User: Which surface of the target does this binder cover? It is a 68-residue minibinder against a bacterial glycosyltransferase family 2 protein.

Target: MNKENYVKGLVSIITPCYNGERFIKETIDSVESQTYPNWEMLIIDDGSTDNSEKIVNQYVERDSRIKLIKQKNAGSAAARNNGIRHAQGQYIALLDSDDIWLPEFLNDQIGFMSENKAFCVCSSYRRIDENSDETLSPVIAKPV

Starting binder: MIRIRDDGNAPFSIINIEMFKEFSEEEALEKLKKHYESMSSLIEDEEDREKAKKFYEEMVELVKEEYQ

Co-folded model of the target and the binder:
Amino acid sequence: MNKENYVKGLVSIITPCYNGERFIKETIDSVESQTYPNWEMLIIDDGSTDNSEKIVNQYVERDSRIKLIKQKNAGSAAARNNGIRHAQGQYIALLDSDDIWLPEFLNDQIGFMSENKAFCVCSSYRRIDENSDETLSPVIAKPV
Amino acid sequence: MIRIRDDGNAPFSIINIEMFKEFSEEEALEKLKKHYESMSSLIEDEEDREKAKKFYEEMVELVKEEYQ
């Protein structure tokens, strides 16, 4: 990644995906629903054997901000690094293929980071089960 | 706010790579460590804490690669 050749304001969303057919649609939908529009989503298919690639390709066809990168199975860390090497944005955002961002997530976090010159943030979160029902108390994050 | 599946990773969410212009490698690693320690102290679930540690280790490697 070249620190001088990034697109200002662009969020590169890095999503490793391995056999994610159950949840990947909901995850991508949450990105498309962001009120902050200046993002690219790099989905790294880590050698899936289920319908993950087919599902992701339907989104790639209709939204040019969504890109699919394929690789031989090498694990989530390798997939994340591969996605980061392709990222063009000022901001690198990590999103697992089964997690969901609320609509204001990027707008709130990017606004905070810009206003405070923050190097990194983590978000408050809630745990959800396979039916998207919350299972644990929320964890409230503090920026650094 | 993120909603995370029970088997998903706990969140390191966003890094602003423009800030790499502002910091030496040592300063960036120190800020990352401080952020990790602050976040880890808020996580009660041991499995989530372990996932946050793995993400931190990946981010350390990213920082080191950027300063190569």
């Amino acid at each position: 990644m070249n620190k001088e050749n990034y697109v200002k304001g662009l969020v590169s969303i890095i999503t490793p995906c391995y056999n994610g057919e159950r949840f990947i649609k909901e995850t991508i939908d949450s990105v498309e629903s962001q009120t902050y529009p200046n993002w690219e989503m790099l989905i790294i298919d880590d050698g899936s054997t289920d319908n993950s690639e087919k599902i992701v390709n339907q989104y790639v066809e209709r939204d040019s901000r969504i890109k699919l990168i394929k690789q031989k199975n090498a694990g989530s860390a390798a997939a994340r690094n591969n996605g980061i090497r392709h990222a063009q944005g000022q901001y690198i955002a990590l999103l697992d293929s089964d997690d969901i961002w609320l609509p204001e997530f990027l707008n709130d976090q990017i606004g905070f980071m810009s206003e405070n010159k923050a190097f990194c943030v983590c978000s408050s979160y809630r745990r959800i089960d396979e039916n998207s029902d919350e299972t644990l108390s929320p964890v409230i994050a503090k920026p650094v | 706010m993120i909603r995370i599946r029970d088997d998903g990773n706990a969140p390191f969410s966003i890094i602003n790579i423009e800030m790499f212009k502002e910091f030496s490698e040592e300063e960036a690693l120190e800020k990352l460590k401080k952020h990790y320690e602050s976040m880890s102290s808020l996580i009660e679930d041991e499995e989530d804490r372990e996932k946050a540690k793995k993400f931190y280790e990946e981010m350390v490697e990213l920082v080191k690669e950027e300063y190569q």

Expert: It covers the target's strands around Y91–L94 and Y125–I128, the loop through F119–S124, and neighbouring helices and loops. All structures and binding outcomes here come from computed models of the complex, not from measurements. Each variant is compared with the parent, the best design so far, and only an improvement is carried forward.

User: Binder loop residue G8 grazes target D96, D99 and R127. With G8→S, would the complex be more or less stable?

Expert: About equally stable, as predicted. Serine only brushes target D98 and D99, so its hydroxyl seems to find no useful partner.

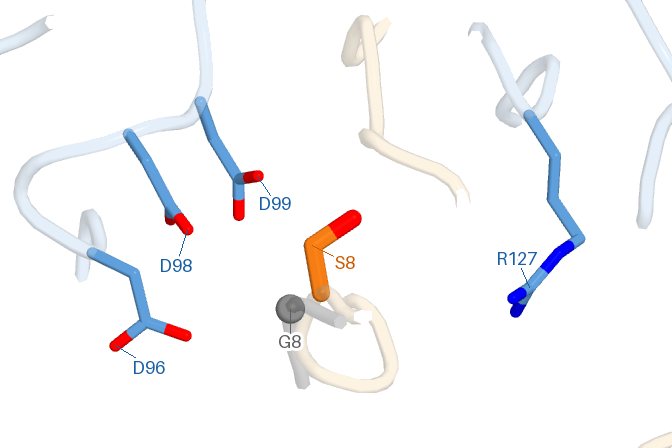
G8→S near target D96, D98, D99 and R127, with the old side chain gray, the new one orange and target residues blue. Here and below, any dashes link polar atoms that lie close in one sampled model; the text follows the consensus of the predictions, so the two can differ.

User: H35, in the binder's second helix, rests against target C120, V121, C122 and V144. Is H35→M bad news for binding?

Expert: No, neither good nor bad in the prediction. Methionine covers the same largely nonpolar patch, which apparently accepts either side chain.

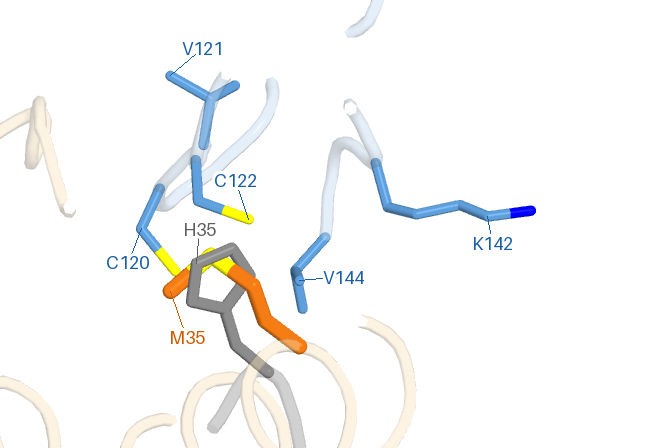
H35→M beside target C120, V121, C122 and V144.

User: Binder loop residue F12 skims target L94, V121 and C122. Give me a call on F12→Y: keep, cut, or indifferent?

Expert: Indifferent; predicted binding is flat. Tyrosine makes the same faint contacts, suggesting that its hydroxyl adds little.

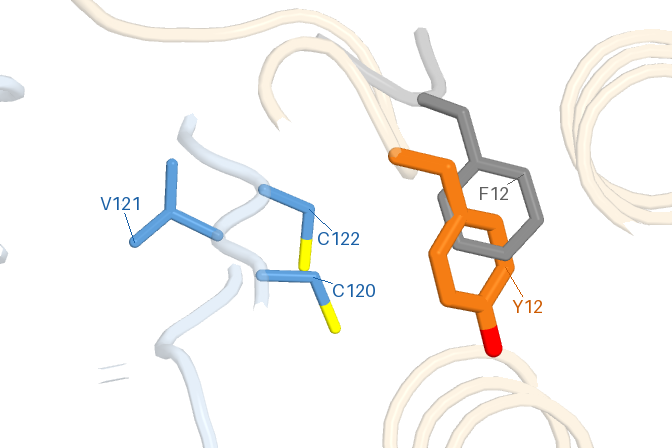
F12→Y near target C120, V121 and C122.

User: E66, in the binder's third helix, touches target M1. Classify the effect of E66→D on binding as increased, decreased, or unchanged.

Expert: Unchanged in the model. The shorter acid touches target M1 and K3, while binder D6 and N9 lose hydrogen bonds at no apparent net cost.

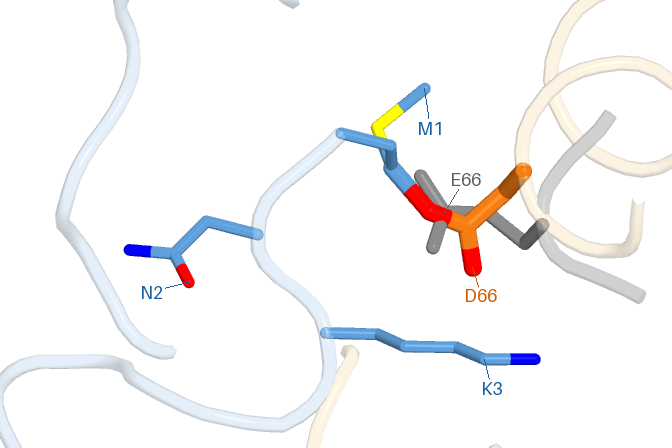
E66→D beside target M1, N2 and K3.

User: K21, in the binder's first helix, leans on target Y6. Would K21→D make the complex more or less stable?

Expert: About equally stable, by computation. Aspartate trades that contact for a salt bridge to target K3, plausibly an even exchange.

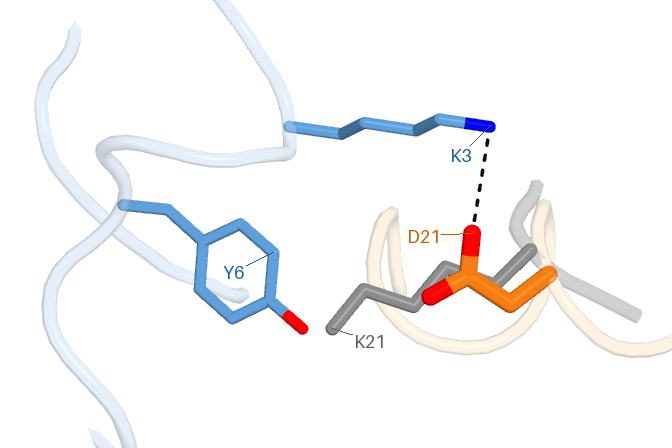
K21→D with target K3 and Y6.

User: In the binder's first strand, R5 forms a salt bridge to target E26 amid a hydrogen-bond network. In its second, I15 and N16 pair with the backbones of target I92 and F119. Is R5→V + I15→F + N16→V bad news?

Expert: Yes, it's bad news for predicted binding. The binder cannot be placed reliably, so its new contacts are unknown. Disturbed strand pairing is possible, but no single replacement can be blamed.

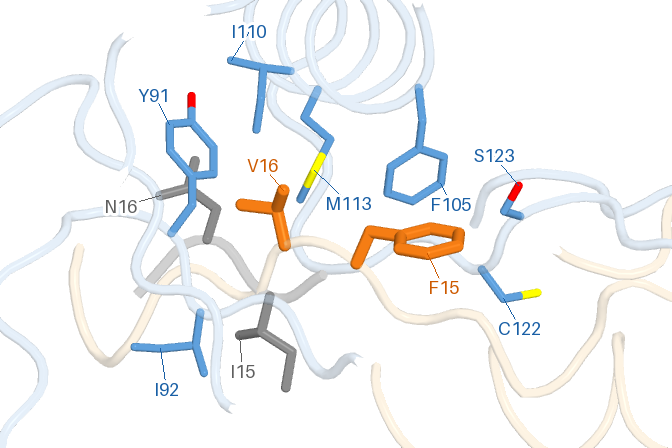
I15→F + N16→V laid onto the parent's pose, near target Y91, I92, F105 and M113.

User: Besides that salt bridge, binder R5 lies against target F23, D98 and I128. Your call on R5→E: keep, cut, or indifferent?

Expert: Indifferent; modelled binding holds level. Glutamate retains only contact with target D98, so arginine's elaborate network probably contributes less than its appearance suggests.

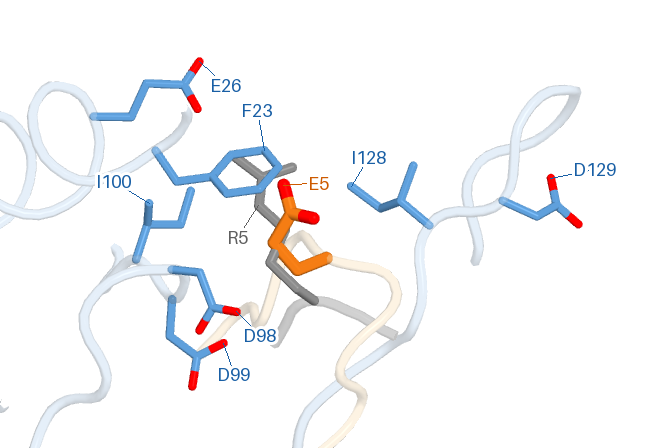
R5→E among target F23, E26, D98 and I128.

User: M59, in the binder's third helix, hardly reaches target L94. Is binding increased, decreased, or unchanged with M59→F?

Expert: Increased, in the prediction, and this variant becomes the parent. Phenylalanine settles against target L94, where its broad, rigid ring likely fills hydrophobic space better. Binder I15 also gains packing with target I92, and binder K51 a salt bridge to target D96, while the first strand's contacts rearrange.

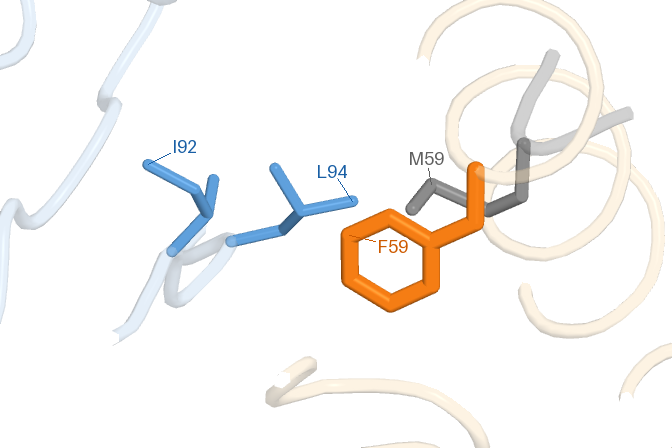
M59→F beside target I92 and L94.

User: Binder R5 now touches target I100, L102 and I128, loop residue D6 pairs with target L102, and first-helix F20 meets target F119. With R5→F + D6→E + F20→M, is the complex more or less stable?

Expert: More stable, as modelled, so all three carry forward. F5 nestles against target W101, F105 and Y125, E6 forms a salt bridge to target R126, and M20 stays on target F119. Aromatic packing and charge pairing may both help, but their shares cannot be separated.

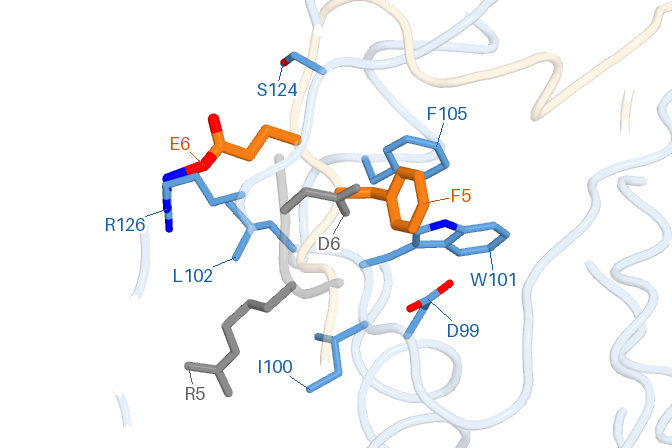
R5→F + D6→E near target W101, F105 and R126, with the old binder laid onto the new pose.

User: Binder loop residue N9 shares a backbone hydrogen bond with target C122. Is N9→H bad news?

Expert: Yes, predicted binding suffers. The histidine's backbone bonds to target S123 instead, and binder A10 and S13 lose their pairing with target S123 and V121. The ring may be too bulky for this loop's fit.

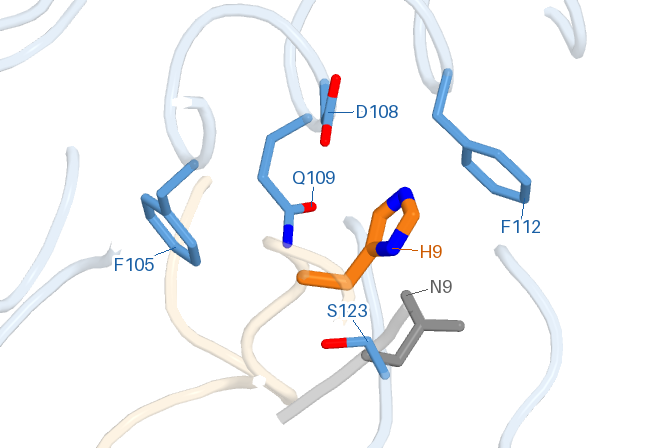
N9→H near target F105, Q109 and S123, with the old binder laid onto the new pose.

User: Binder F12 now rests on target C120. Keep, cut, or indifferent for F12→Q?

Expert: Keep; predicted binding improves, making this the parent. Glutamine still touches target C120, while binder A10, K21 and H35 gain contacts with target S124, Y6 and V121, respectively. Since tyrosine makes no difference in the earlier parent, shedding the ring may be what lets the loop settle.

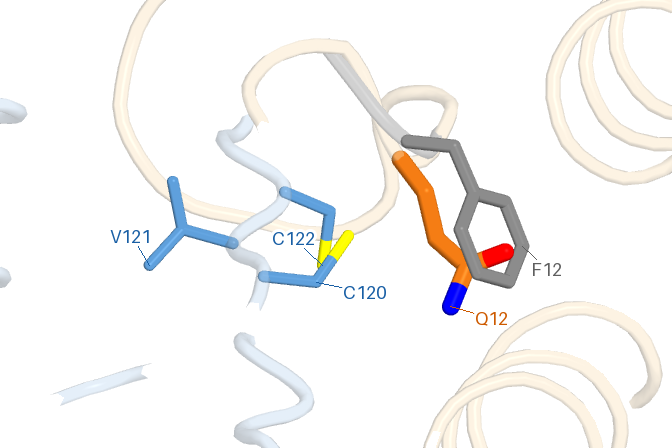
F12→Q beside target C120, V121 and C122.

User: In this parent, binder N9 touches target V139 and pairs with its backbone. How would you classify binding with N9→L?

Expert: Decreased, by computation. Leucine loses that pairing and merely grazes target S124 and Y125. With histidine also unfavorable, the loop seems to prefer a compact, polar asparagine.

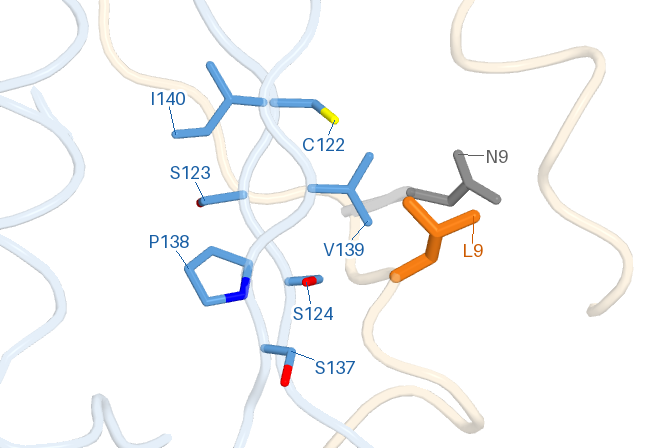
N9→L near target S123, S124 and V139.

User: Binder R3, in the first strand, sits near the similarly charged target R127. In the following loop, G8 hydrogen-bonds to target S124, and A10 tucks against target S123, S124 and Y125. Would R3→Y + G8→S + A10→K make the complex more or less stable?

Expert: Less stable, in the model. Y3 lies against target R127, but S8 has no steady contact and K10 keeps only a backbone bond to target S123. Lost loop contacts may outweigh any relief of charge repulsion.

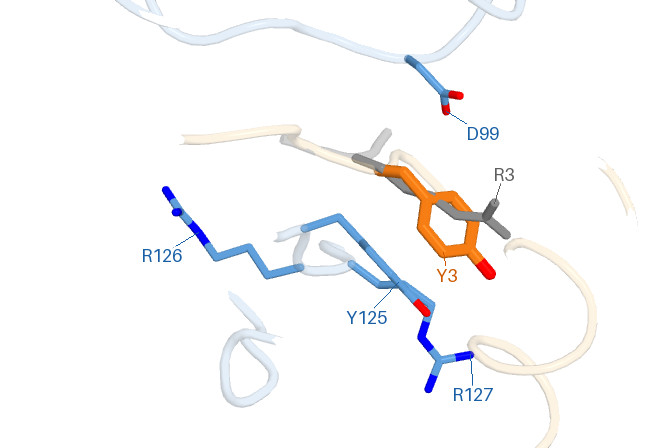
R3→Y near target D99, Y125, R126 and R127.

User: Binder loop residue D7 brushes target S124 and I140, first-helix I17 touches target Y6 and Q90, and H35 meets target V121 and C122. Is D7→S + I17→H + H35→W bad news?

Expert: Yes, very bad news for predicted binding. S7 pairs with target L102 and S124, H17 hydrogen-bonds to target Y6, and W35 extends to target C120 and V144. However, the binder shifts, and its first residues leave target R127 and I100. That displacement may explain the loss, though no one replacement is isolated.

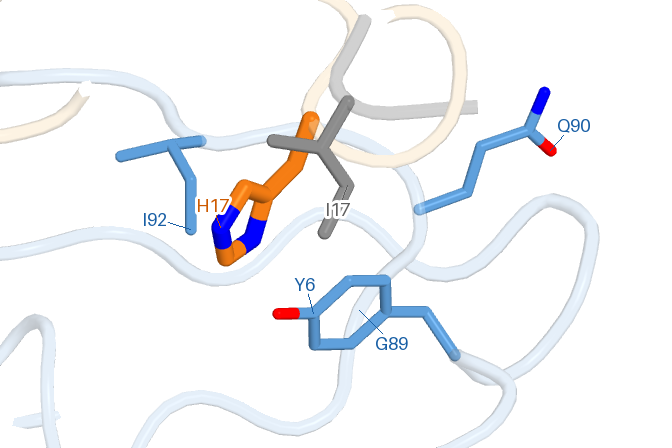
I17→H beside target Y6, Q90 and I92.

User: Binder G8 and A10 hold the target's S123–Y125 stretch, while third-helix K51 forms salt bridges to target D96 and D99. What's your call on G8→S + A10→K + K51→R?

Expert: Cut; modelled binding worsens greatly. R51 preserves both bridges, but S8 moves to target F105 and R126, and K10 to target D98 and D99. Binder S13 loses its pairing with target L94, so the new salt bridges may come at the expense of backbone alignment.

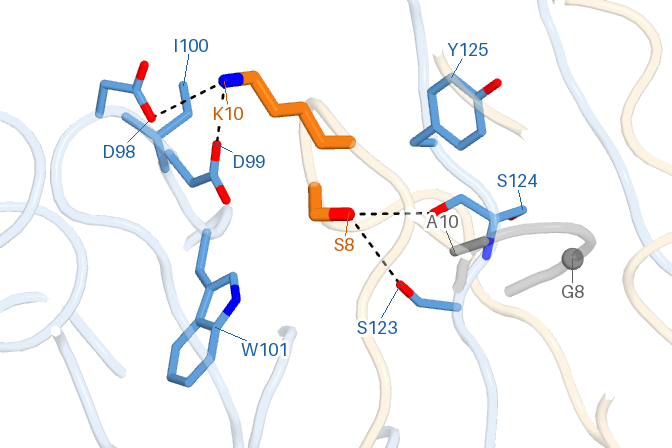
G8→S + A10→K near target D98, D99 and S123, with the old binder laid onto the new pose.

User: Binder D7 lightly touches target S124, A10 pairs with target S123, and E66 contacts target M1. Is binding increased, decreased, or unchanged with D7→N + A10→K + E66→A?

Expert: Decreased sharply, in the prediction. A66 keeps its contact, but the binder repositions, with N7 against target W101 and F105 and K10 bridging to target D96 and D98. Again, the loop seems to be drawn out of place.

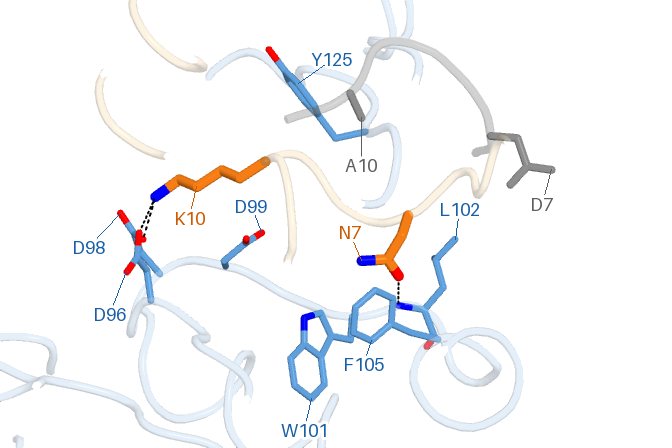
D7→N + A10→K near target D96, D98, W101 and F105, with the old binder laid onto the new pose.

User: Binder A10 fits against target S123, S124 and Y125. With A10→K alone, is the complex more or less stable?

Expert: Less stable, as computed. Lysine holds target S123 but loses the packing with the other two, suggesting that alanine's small methyl group suits this spot. This may account for part of the losses in the combined variants.

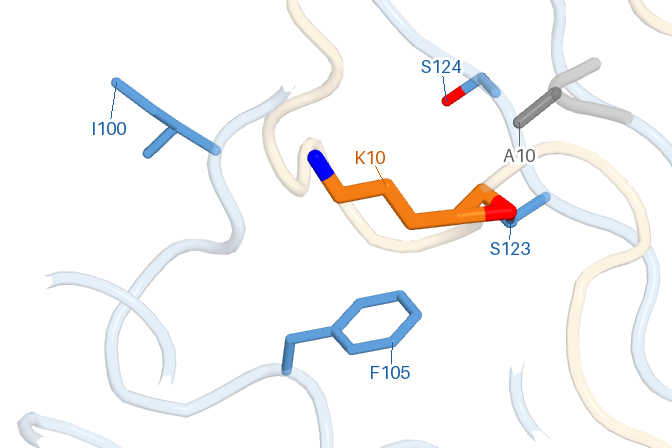
A10→K near target S123 and S124, with the old binder laid onto the new pose.

User: S13, in the binder's second strand, pairs with the backbones of target L94 and V121. Is S13→M bad news?

Expert: Yes, binding is expected to weaken. Both pairings vanish, the binder shifts, and methionine makes only glancing contacts. A long side chain probably keeps the backbones from approaching closely.

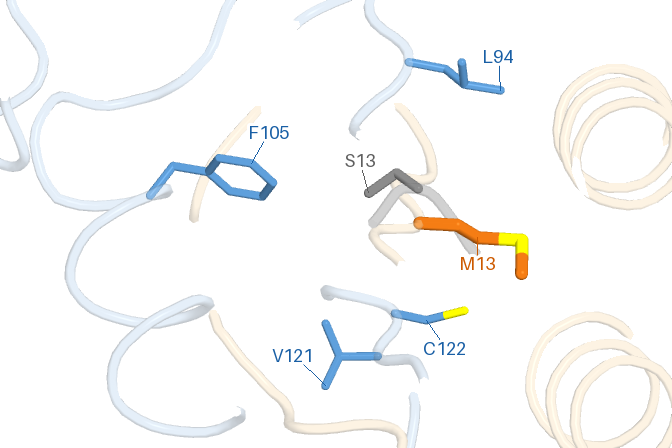
S13→M among target L94, F105, V121 and C122.

User: Binder D7 only skims target S124 and I140. Keep, cut, or indifferent for D7→N alone?

Expert: Cut; predicted binding worsens. Asparagine pairs with target L102 and touches target F105, while binder A10 loses its hold on target S123. Serine here is also accompanied by a move toward those residues, so aspartate's charge may help keep the loop away from that nonpolar patch.

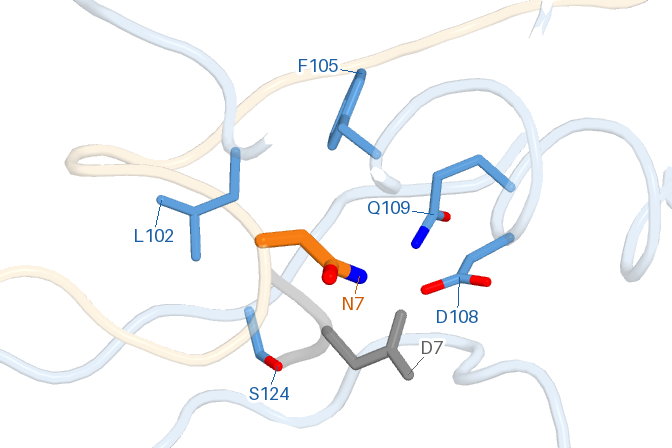
D7→N near target L102, F105 and S124, with the old binder laid onto the new pose.

User: Which design comes out best overall?

Expert: The one carrying R5→F + D6→E + F12→Q + F20→M + M59→F. Its predicted binding is far better than the starting binder's, and its interface is modelled with confidence.

Final binder: MIRIFEDGNAPQSIINIEMMKEFSEEEALEKLKKHYESMSSLIEDEEDREKAKKFYEEFVELVKEEYQ

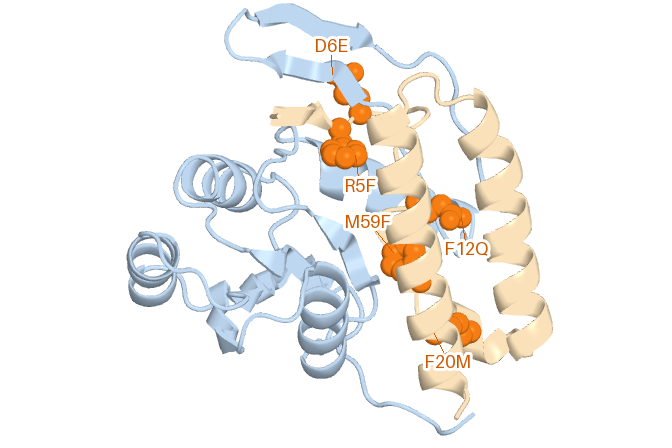
The whole final complex, with the target pale blue, the binder pale orange and side chains that differ from the start as orange spheres.

User: What does this target want from a binder?

Expert: The predictions favor a binder strand at S13–N16 whose backbone pairs with target I92, L94, F119 and V121, with a small residue at 13 and hydrophobic I14 against target Y91, F105 and M113. Nonpolar packing surrounds it: binder I17 on target Y6, M19 and M20 on target F119, and an aromatic ring at 59 on target L94. Binder D48 and K51 complement the charges of target R127 and of target D96 and D99, respectively.

In the binder's loop, the predictions favor aspartate at 7, asparagine at 9, alanine at 10 and glutamine at 12, while F5, E6 and M20 are supported only as a group. They disfavor bulkier side chains at 9, 10 and 13, removing the charge at 7, and gaining local contacts at the cost of the established backbone pairing.